Side-chain replacements in an antibody Fv directed against a GIY-YIG domain-containing protein

The site considered here, on a GIY-YIG domain-containing protein, poses a problem of mixed chemistry. Aromatic and aliphatic side chains lie beside acidic and basic ones, so a binder must cover nonpolar surface while finding partners for the polar groups it removes from water.

Target sequence: MDTHYVYILTNKSHTVLYVGRSKQLKQRLIQHKNNSTSTFTGKYNVHKLVYFETTKYVNNSIKRERQIKKWKREWKINLINGLNPDWKDLSEYI

Starting Fv: VH: QVQLVQSGAEVKKPGASVKVSCKAFGYTDTMYLIHWVRQAPGQGLEWVGWILPVPGTTRYAQKFQGRVTMTRDTSISTAYMELSRLRSDDTAVYYCARGGGYFLDVMDSWGQGTMVTVSS VL: DIQMTQSPSSVSASVGDRVTIACQASQYVGDELNWYQQRPGKAPQLLIYKASTLQSGVPSRFSGSGSGTDFTLTINSLQPEDFATYYCQQTDSKSRTFGGGTKLEIK

Predicted complex (target, then binder):
Amino acid sequence: MDTHYVYILTNKSHTVLYVGRSKQLKQRLIQHKNNSTSTFTGKYNVHKLVYFETTKYVNNSIKRERQIKKWKREWKINLINGLNPDWKDLSEYI
Amino acid sequence: QVQLVQSGAEVKKPGASVKVSCKAFGYTDTMYLIHWVRQAPGQGLEWVGWILPVPGTTRYAQKFQGRVTMTRDTSISTAYMELSRLRSDDTAVYYCARGGGYFLDVMDSWGQGTMVTVSS
Amino acid sequence: DIQMTQSPSSVSASVGDRVTIACQASQYVGDELNWYQQRPGKAPQLLIYKASTLQSGVPSRFSGSGSGTDFTLTINSLQPEDFATYYCQQTDSKSRTFGGGTKLEIK
């Protein structure tokens, strides 16, 4: 059974939010942490996992990622706070 | 309101295994941990581990690593804890508990407990 | 693992008394501390989370304070139903450690 993730990363100061999707979130987080190039996540040190949700259907994950990417920052913050009000690093749960 | 109902009491011999179930009923379908906590007679609470039902990630206390397995069947809202190579000092009430408020770290709903007795 | 030390291990008090129970962590845990009540023969119940936030439905005579390594649970105006054992739990480390418990006996 496939698990498809839609997730939000942040930097240490919680000032930057990055929305992504993946089939292999653990591996993707390792890639984000090892990124030392001029990419967005590497430049701003955006690798702390603060939100994720799952679906078994890839098309639902694509639609959901697109939806969340378009949201105002406040709406993304409300989504995070609903699951993870302390903004803890959730990487141990994947 | 979430209600957790656990399987019935078990009597086992040393060296056997036990599998305790924890079924969720009620008004929540949000993502949360199921923790397992045990209490030997007359003793305090001891954390055994947790499972996040999706994707099935587990964390076990070091003391139980290698002897405990936590699984789930999300289609029936049920979590399981299996403890193998039982010893008499595994005799305890085993509780399941699940989070609310602070989703992952707060055990705000508890099952009624399952007594596991290991005797030779 | 972070070790949690509760004191006293037991206390006797009368209805109406003010009781304090201490919990000390072996390492800094910030405010990641919960308190549970366990009445005889019952499952534990959450009283307080994040050191000082009362769970919904918990009487206001219960309060929690502290941060870092030193925490207290206070019961003002003790009631007969408060006869129970109280446990602290840290949630800052991966092991989610409980204290040894404090048994509150009513005289």
């Amino acid at each position: 059974m496939d698990t498809h993730y839609v997730y939000i990363l942040t930097n240490k100061s919680h000032t930057v939010l990055y929305v992504g999707r993946s089939k292999q979130l653990k591996q993707r987080l390792i890639q984000h942490k090892n990124n030392s190039t001029s990419t967005f996540t590497g430049k701003y040190n955006v690798h702390k996992l603060v939100y994720f949700e799952t679906t078994k259907y890839v098309n639902n994950s694509i639609k959901r990622e697109r939806q969340i990417k378009k949201w105002k920052r406040e709406w993304k913050i409300n989504l995070i706070n609903g699951l993870n009000p302390d903004w803890k690093d959730l990487s141990e749960y994947i | 309101q979430v209600q957790l109902v656990q399987s019935g009491a078990e009597v086992k011999k040393p060296g056997a295994s036990v599998k305790v179930s924890c079924k969720a009923f009620g008004y929540t379908d949000t993502m949360y941990l199921i923790h397992w906590v045990r209490q030997a007679p007359g003793q305090g609470l001891e954390w055994v581990g947790w499972i996040l039902p999706v994707p099935g990630t587990t964390r076990y206390a070091q003391k139980f690593q290698g002897r405990v397995t936590m699984t789930r069947d999300t289609s029936i809202s049920t979590a399981y804890m299996e403890l193998s190579r039982l010893r008499s000092d595994d005799t305890a009430v085993y509780y399941c508990a699940r989070g609310g408020g602070y989703f992952l770290d707060v055990m705000d709903s508890w099952g009624q407990g399952t007594m596991v007795t290991v005797s030779s | 693992d972070i070790q949690m030390t509760q004191s006293p291990s037991s206390v006797s008090a009368s209805v109406g008394d003010r009781v304090t129970i201490a919990c000390q962590a072996s390492q800094y845990v910030g405010d990641e501390l919960n308190w549970y009540q366990q009445r005889p023969g019952k499952a534990p119940q959450l009283l307080i989370y994040k050191a000082s936030t009362l769970q919904s439905g918990v009487p206001s005579r219960f309060s929690g304070s502290g941060s870092g390594t030193d925490f207290t649970l206070t019961i003002n105006s003790l009631q007969p139903e408060d006869f129970a054992t109280y446990y602290c739990q840290q949630t800052d480390s991966k092991s989610r450690t409980f204290g040894g418990g404090t048994k509150l006996e009513i005289k």

Heavy-chain and light-chain residues are marked HC and LC, unmarked residues belong to the target, and numbering is sequential along each chain. All structures and binding changes described here are computational predictions, not experimental observations.

In the starting model, HC L33, HC W50, HC L52, HC T57 and LC R96 surround target Y93. HC M31 lies against F52 and L83, while salt bridges engage D86, K88 and E92. Each round makes replacements in the parent sequence, the best design so far, and is judged against it.

1. The HC L33Y variant is predicted to lose a great deal of affinity. The leucine, in CDR-H1, rests against Y93, whereas the variant cannot be placed reliably on the target. A larger, rigid ring may crowd Y93, and leucine is retained.

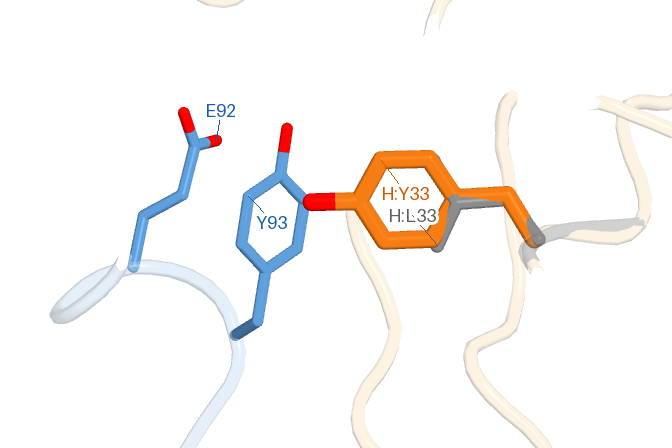
HC L33Y overlaid on the parent pose near E92 and Y93, with the old side chain in gray, the new one in orange and target residues in blue. In every panel, a dashed line is a polar contact in that particular model; some don't hold up in repeat predictions, and the text doesn't count them.

2. The HC F103Y + LC E32D variant, compared with the parent sequence, is predicted to bind better. The CDR-H3 ring exchanges its contact with L83 for one with P85, and the shorter LC acid keeps its salt bridge to K88 while remaining near D86. Like-charge approaches also appear, between LC D31 and D86 and between LC K50 and K88. These contacts do not clearly explain the gain, and neither replacement can be credited alone. Both enter the parent sequence.

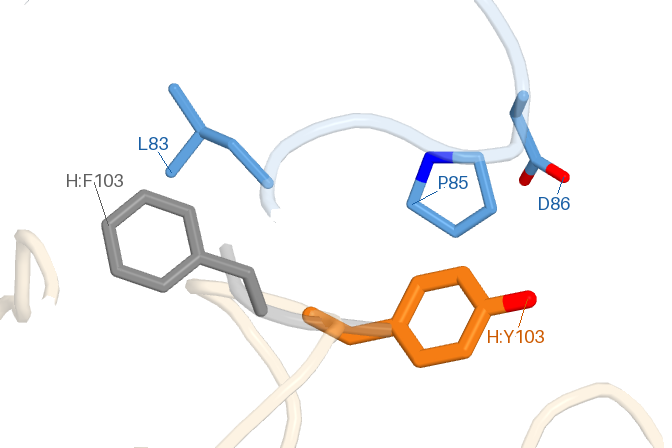
HC F103Y with target L83, P85 and D86.

3. Against the target, HC P55I + HC Y103K makes for an essentially unchanged binder in the model. The isoleucine keeps the proline's contact with Y5 and adds I94, while the lysine gives up P85 and finds no stable partner. Nearby, HC T57 shifts its packing from Y93 to I94, HC L52 leaves F52 and HC V54 leaves T54. Gains and losses may cancel, and neither replacement is carried forward.

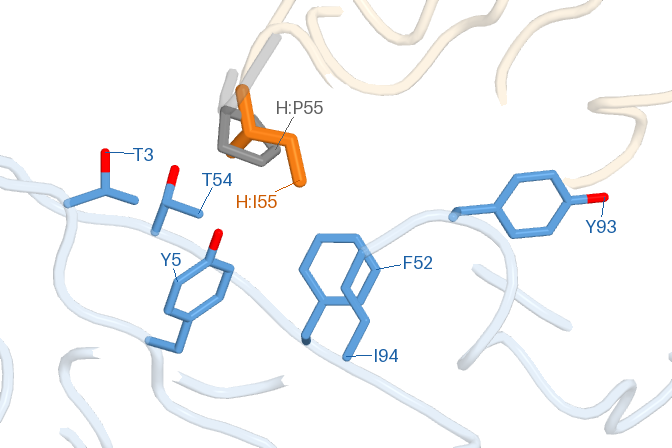
HC P55I among target residues including Y5, T54 and I94.

4. With HC R59G, predicted binding improves relative to the parent sequence. The arginine's salt bridge to E92 disappears, and glycine makes no lasting contact in its place. Elsewhere in CDR-H2, HC P55 moves from Y5 to T3, HC T57 gains I94 and HC V54 loses T54. The contacts offer no direct explanation, although glycine may let the loop settle differently while LC R96 still pairs with E92. The variant becomes the parent sequence.

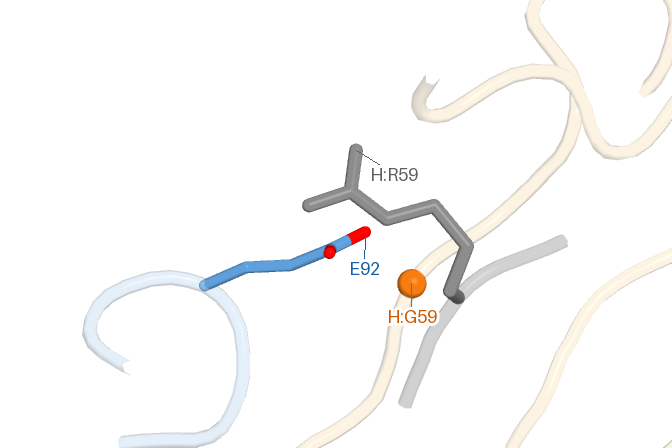
HC R59G with target E92.

5. Taken on its own, HC T57I appears in the model to disfavor binding strongly. The threonine hydrogen-bonds to the backbone of Y93 and lies against Y93 and I94; the variant yields no dependable complex. Isoleucine is also branched but is larger and lacks the hydroxyl, so it may leave a backbone group without a partner. Threonine stays.

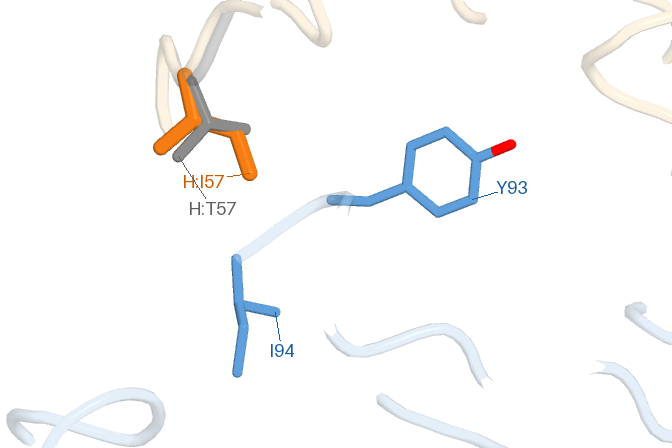
HC T57I overlaid on the parent pose beside target Y93 and I94.

6. The LC R96E variant is expected to lose much of its affinity. The CDR-L3 arginine forms a salt bridge with E92 and a hydrogen bond to Y93, and with glutamate the binding geometry becomes uncertain. Charge reversal probably turns attraction to E92 into repulsion. The parent sequence stands.

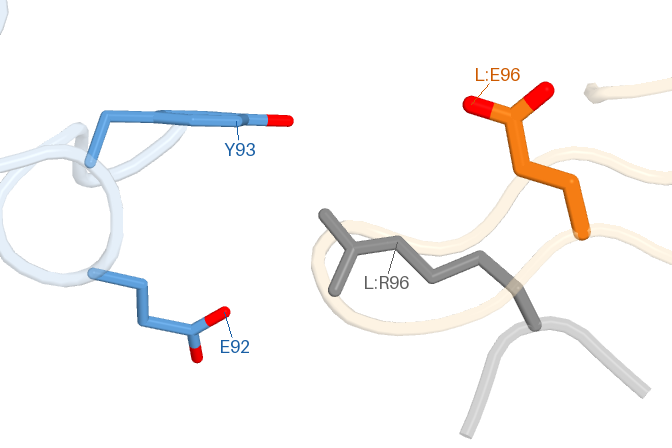
LC R96E with target E92 and Y93.

7. The HC L33F + HC D105P variant, set against the parent sequence, has far worse computed binding. Both original residues meet Y93, the leucine through packing and the aspartate through a hydrogen bond, and no reliable arrangement emerges for the variant. Phenylalanine may crowd the site, while proline removes the carboxylate and may distort CDR-H3. Their effects cannot be separated, and both are discarded.

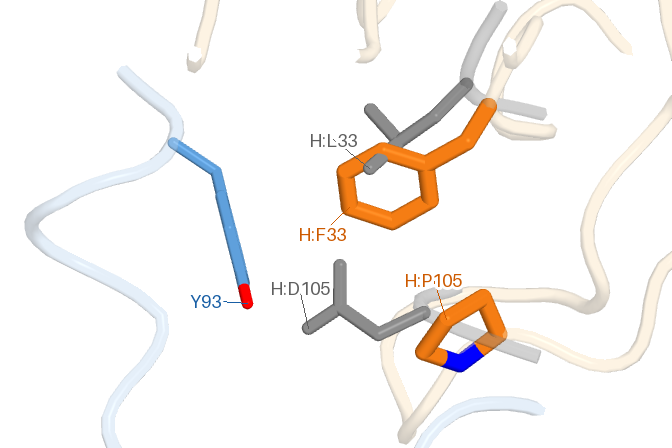
HC L33F + HC D105P with target Y93.

8. Against the target, HC Y102F + HC D105Q makes for a worse predicted binder. The tyrosine covers G82 and P85, whereas phenylalanine only grazes P85. Glutamine rests against K88 and lacks the aspartate's hydrogen bond to Y93. HC W50 also loses E92 and HC P55 loses T3, and relief of the like-charge approach between LC D31 and D86 apparently does not compensate. Either replacement could be responsible, and neither is kept.

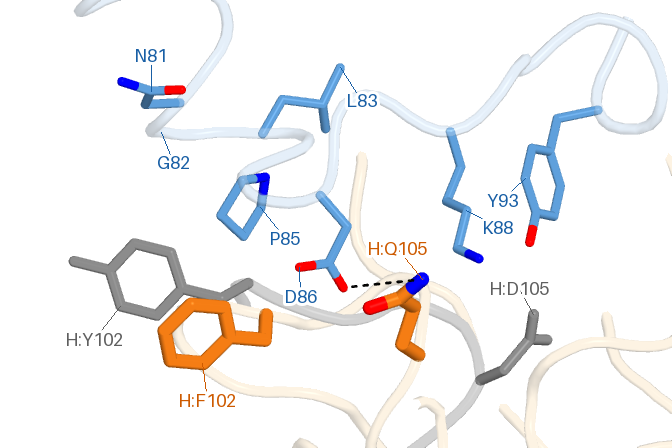
HC Y102F + HC D105Q among target residues including G82, P85, K88 and Y93.

9. With HC L33Y, now made in the updated parent sequence, modelled binding deteriorates sharply. The leucine's packing against Y93 again gives way to a complex too uncertain to interpret. The intervening replacements seem to have made no room for a ring, and leucine remains.

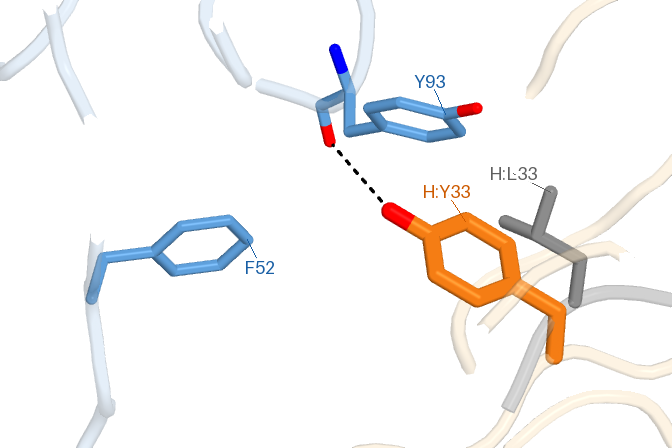
HC L33Y with target F52 and Y93.

10. Taken alone, HC D105L is predicted to disfavor binding severely. The aspartate's hydrogen bond to Y93 is replaced by a marginal touch, and packing is lost between HC W50 and E92, HC P55 and T3, and HC Y102 and G82. Since leucine has a broadly similar shape, the result suggests that the polar interaction helps seat the wider interface. This reading also fits the variants carrying proline or glutamine here, and aspartate is retained.

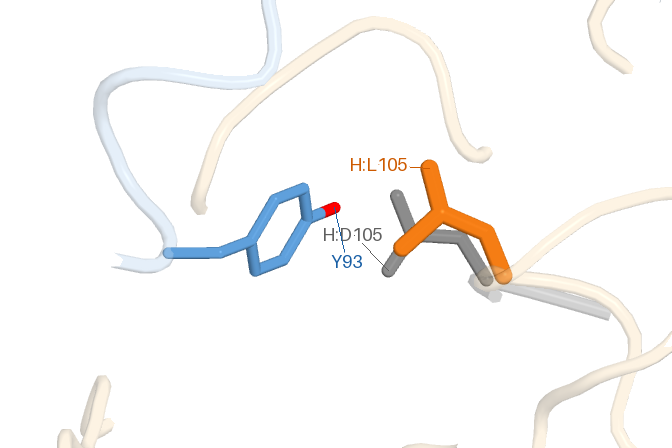
HC D105L with target Y93.

11. The HC P55I variant is predicted to gain affinity. The proline contacts T3, whereas isoleucine lies against T54 and I94, where its branched hydrocarbon plausibly fits nonpolar surface better. The neutral outcome of round 3 may reflect the accompanying HC Y103K or the different parent, which still carried HC R59. Isoleucine joins the parent sequence.

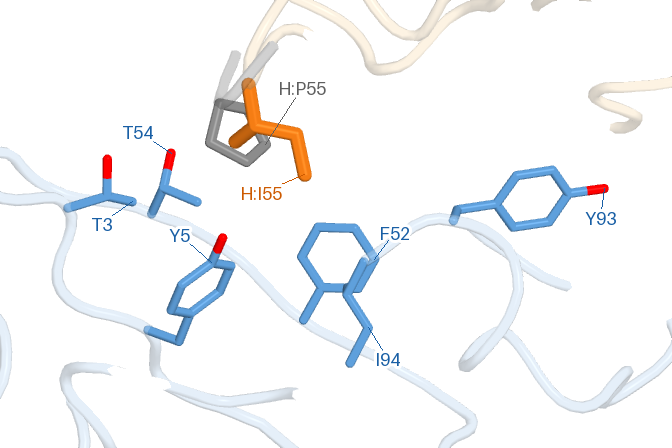
HC P55I among target residues including T3, T54 and I94.

12. The HC M31Y + HC T57F variant is judged by the model to bind far worse than the parent sequence. Methionine lies against F52 and L83, while threonine touches I94 and bonds to the Y93 backbone; the two rings give no trustworthy bound structure. Loss of the threonine could suffice, as round 5 suggests, so the effect of HC M31Y remains unresolved. Neither is adopted.

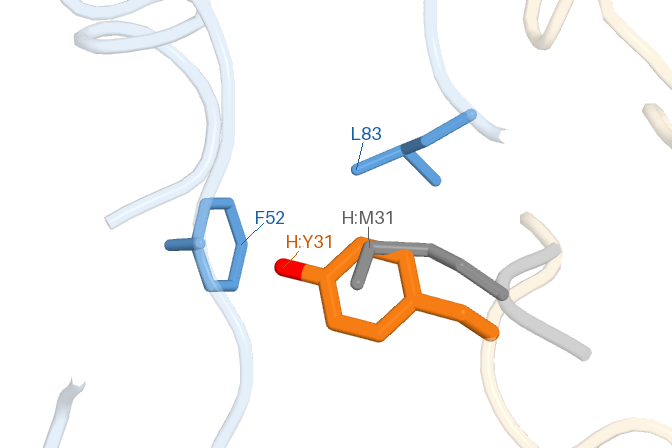
HC M31Y overlaid on the parent pose beside target F52 and L83.

13. Against the target, HC I55W is expected to make for a much worse binder. Isoleucine fits against T54 and I94, but the tryptophan variant cannot be positioned with confidence. The indole is probably too large for this space, and isoleucine is kept.

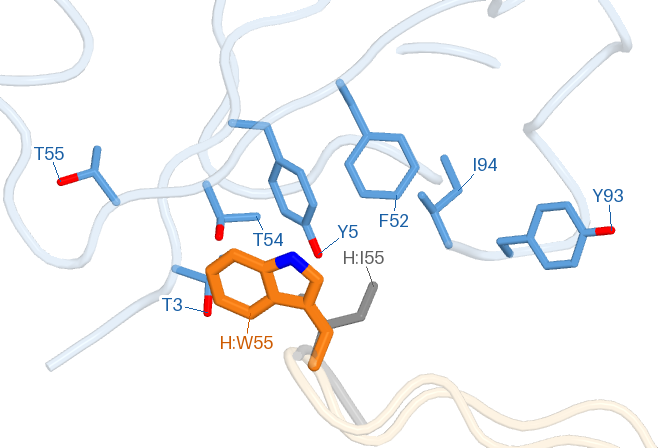
HC I55W overlaid on the parent pose among target residues including Y5, T54 and I94.

14. With HC Y102L, predicted binding persists about unchanged. Leucine covers G82 and P85 as tyrosine does, which suggests that maintaining this packing matters more than aromaticity. Without a clear gain, the parent sequence keeps tyrosine.

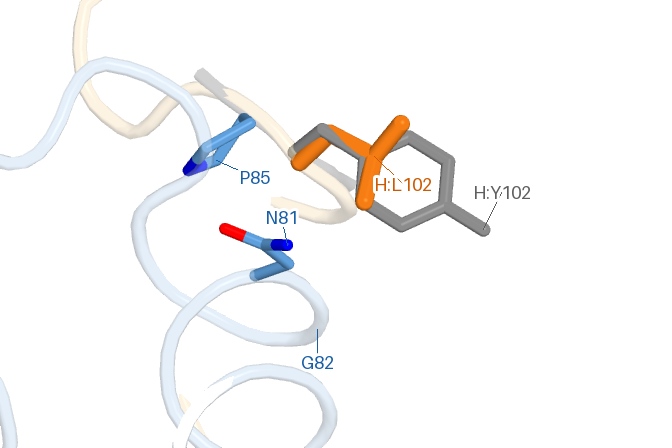
HC Y102L with target N81, G82 and P85.

15. Taken as a pair, LC T53R + LC S95P appears in the model to disfavor binding. Neither original residue contacts the target consistently, nor does the proline, and the arginine only brushes D86. In CDR-L3, however, LC D92 loses its salt bridge to K88 and LC K94 its packing against E92. Proline may reshape that loop, though its effect is not isolated. The parent sequence is unchanged.

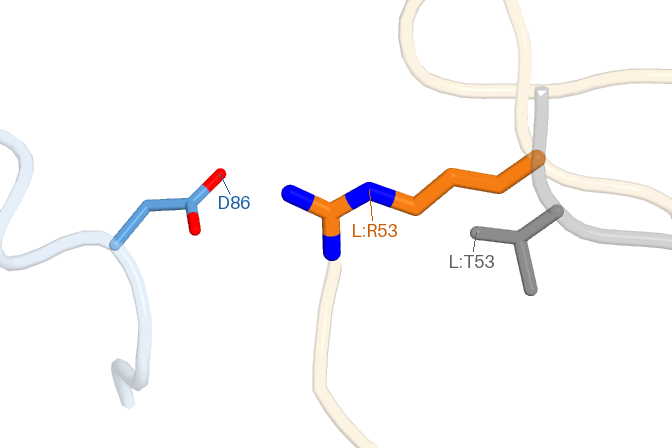
LC T53R with target D86.

The best design overall carries HC P55I + HC R59G + HC F103Y + LC E32D. It is predicted to bind far better than the starting Fv, and its interface is modelled with moderate confidence.

Final Fv: VH: QVQLVQSGAEVKKPGASVKVSCKAFGYTDTMYLIHWVRQAPGQGLEWVGWILPVIGTTGYAQKFQGRVTMTRDTSISTAYMELSRLRSDDTAVYYCARGGGYYLDVMDSWGQGTMVTVSS VL: DIQMTQSPSSVSASVGDRVTIACQASQYVGDDLNWYQQRPGKAPQLLIYKASTLQSGVPSRFSGSGSGTDFTLTINSLQPEDFATYYCQQTDSKSRTFGGGTKLEIK

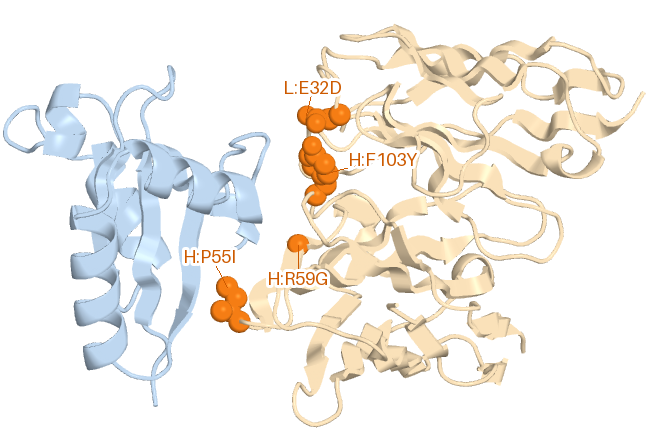
The whole final complex, with the target in pale blue, the binder in pale orange and side chains that differ from the start as orange spheres.

The predictions favor an interface built around target Y93, with aliphatic leucine at HC 33 and hydrogen bonds involving HC T57, HC D105 and LC R96, which also pairs with E92. HC W50, HC L52 and HC L104 complete this enclosure, although they are not varied here. Further out, the model prefers isoleucine at HC 55 against T54 and I94, prefers glycine to arginine at HC 59, and accepts tyrosine or leucine at HC 102 over G82 and P85. HC Y103 beside P85 and LC D32 beside K88 are supported only as a pair. The predictions argue against aromatic rings at HC 33, tryptophan at HC 55, nonpolar substitutes at HC 57 or HC 105, an acid at LC 96 and, more tentatively, changes that disturb the contacts of CDR-L3.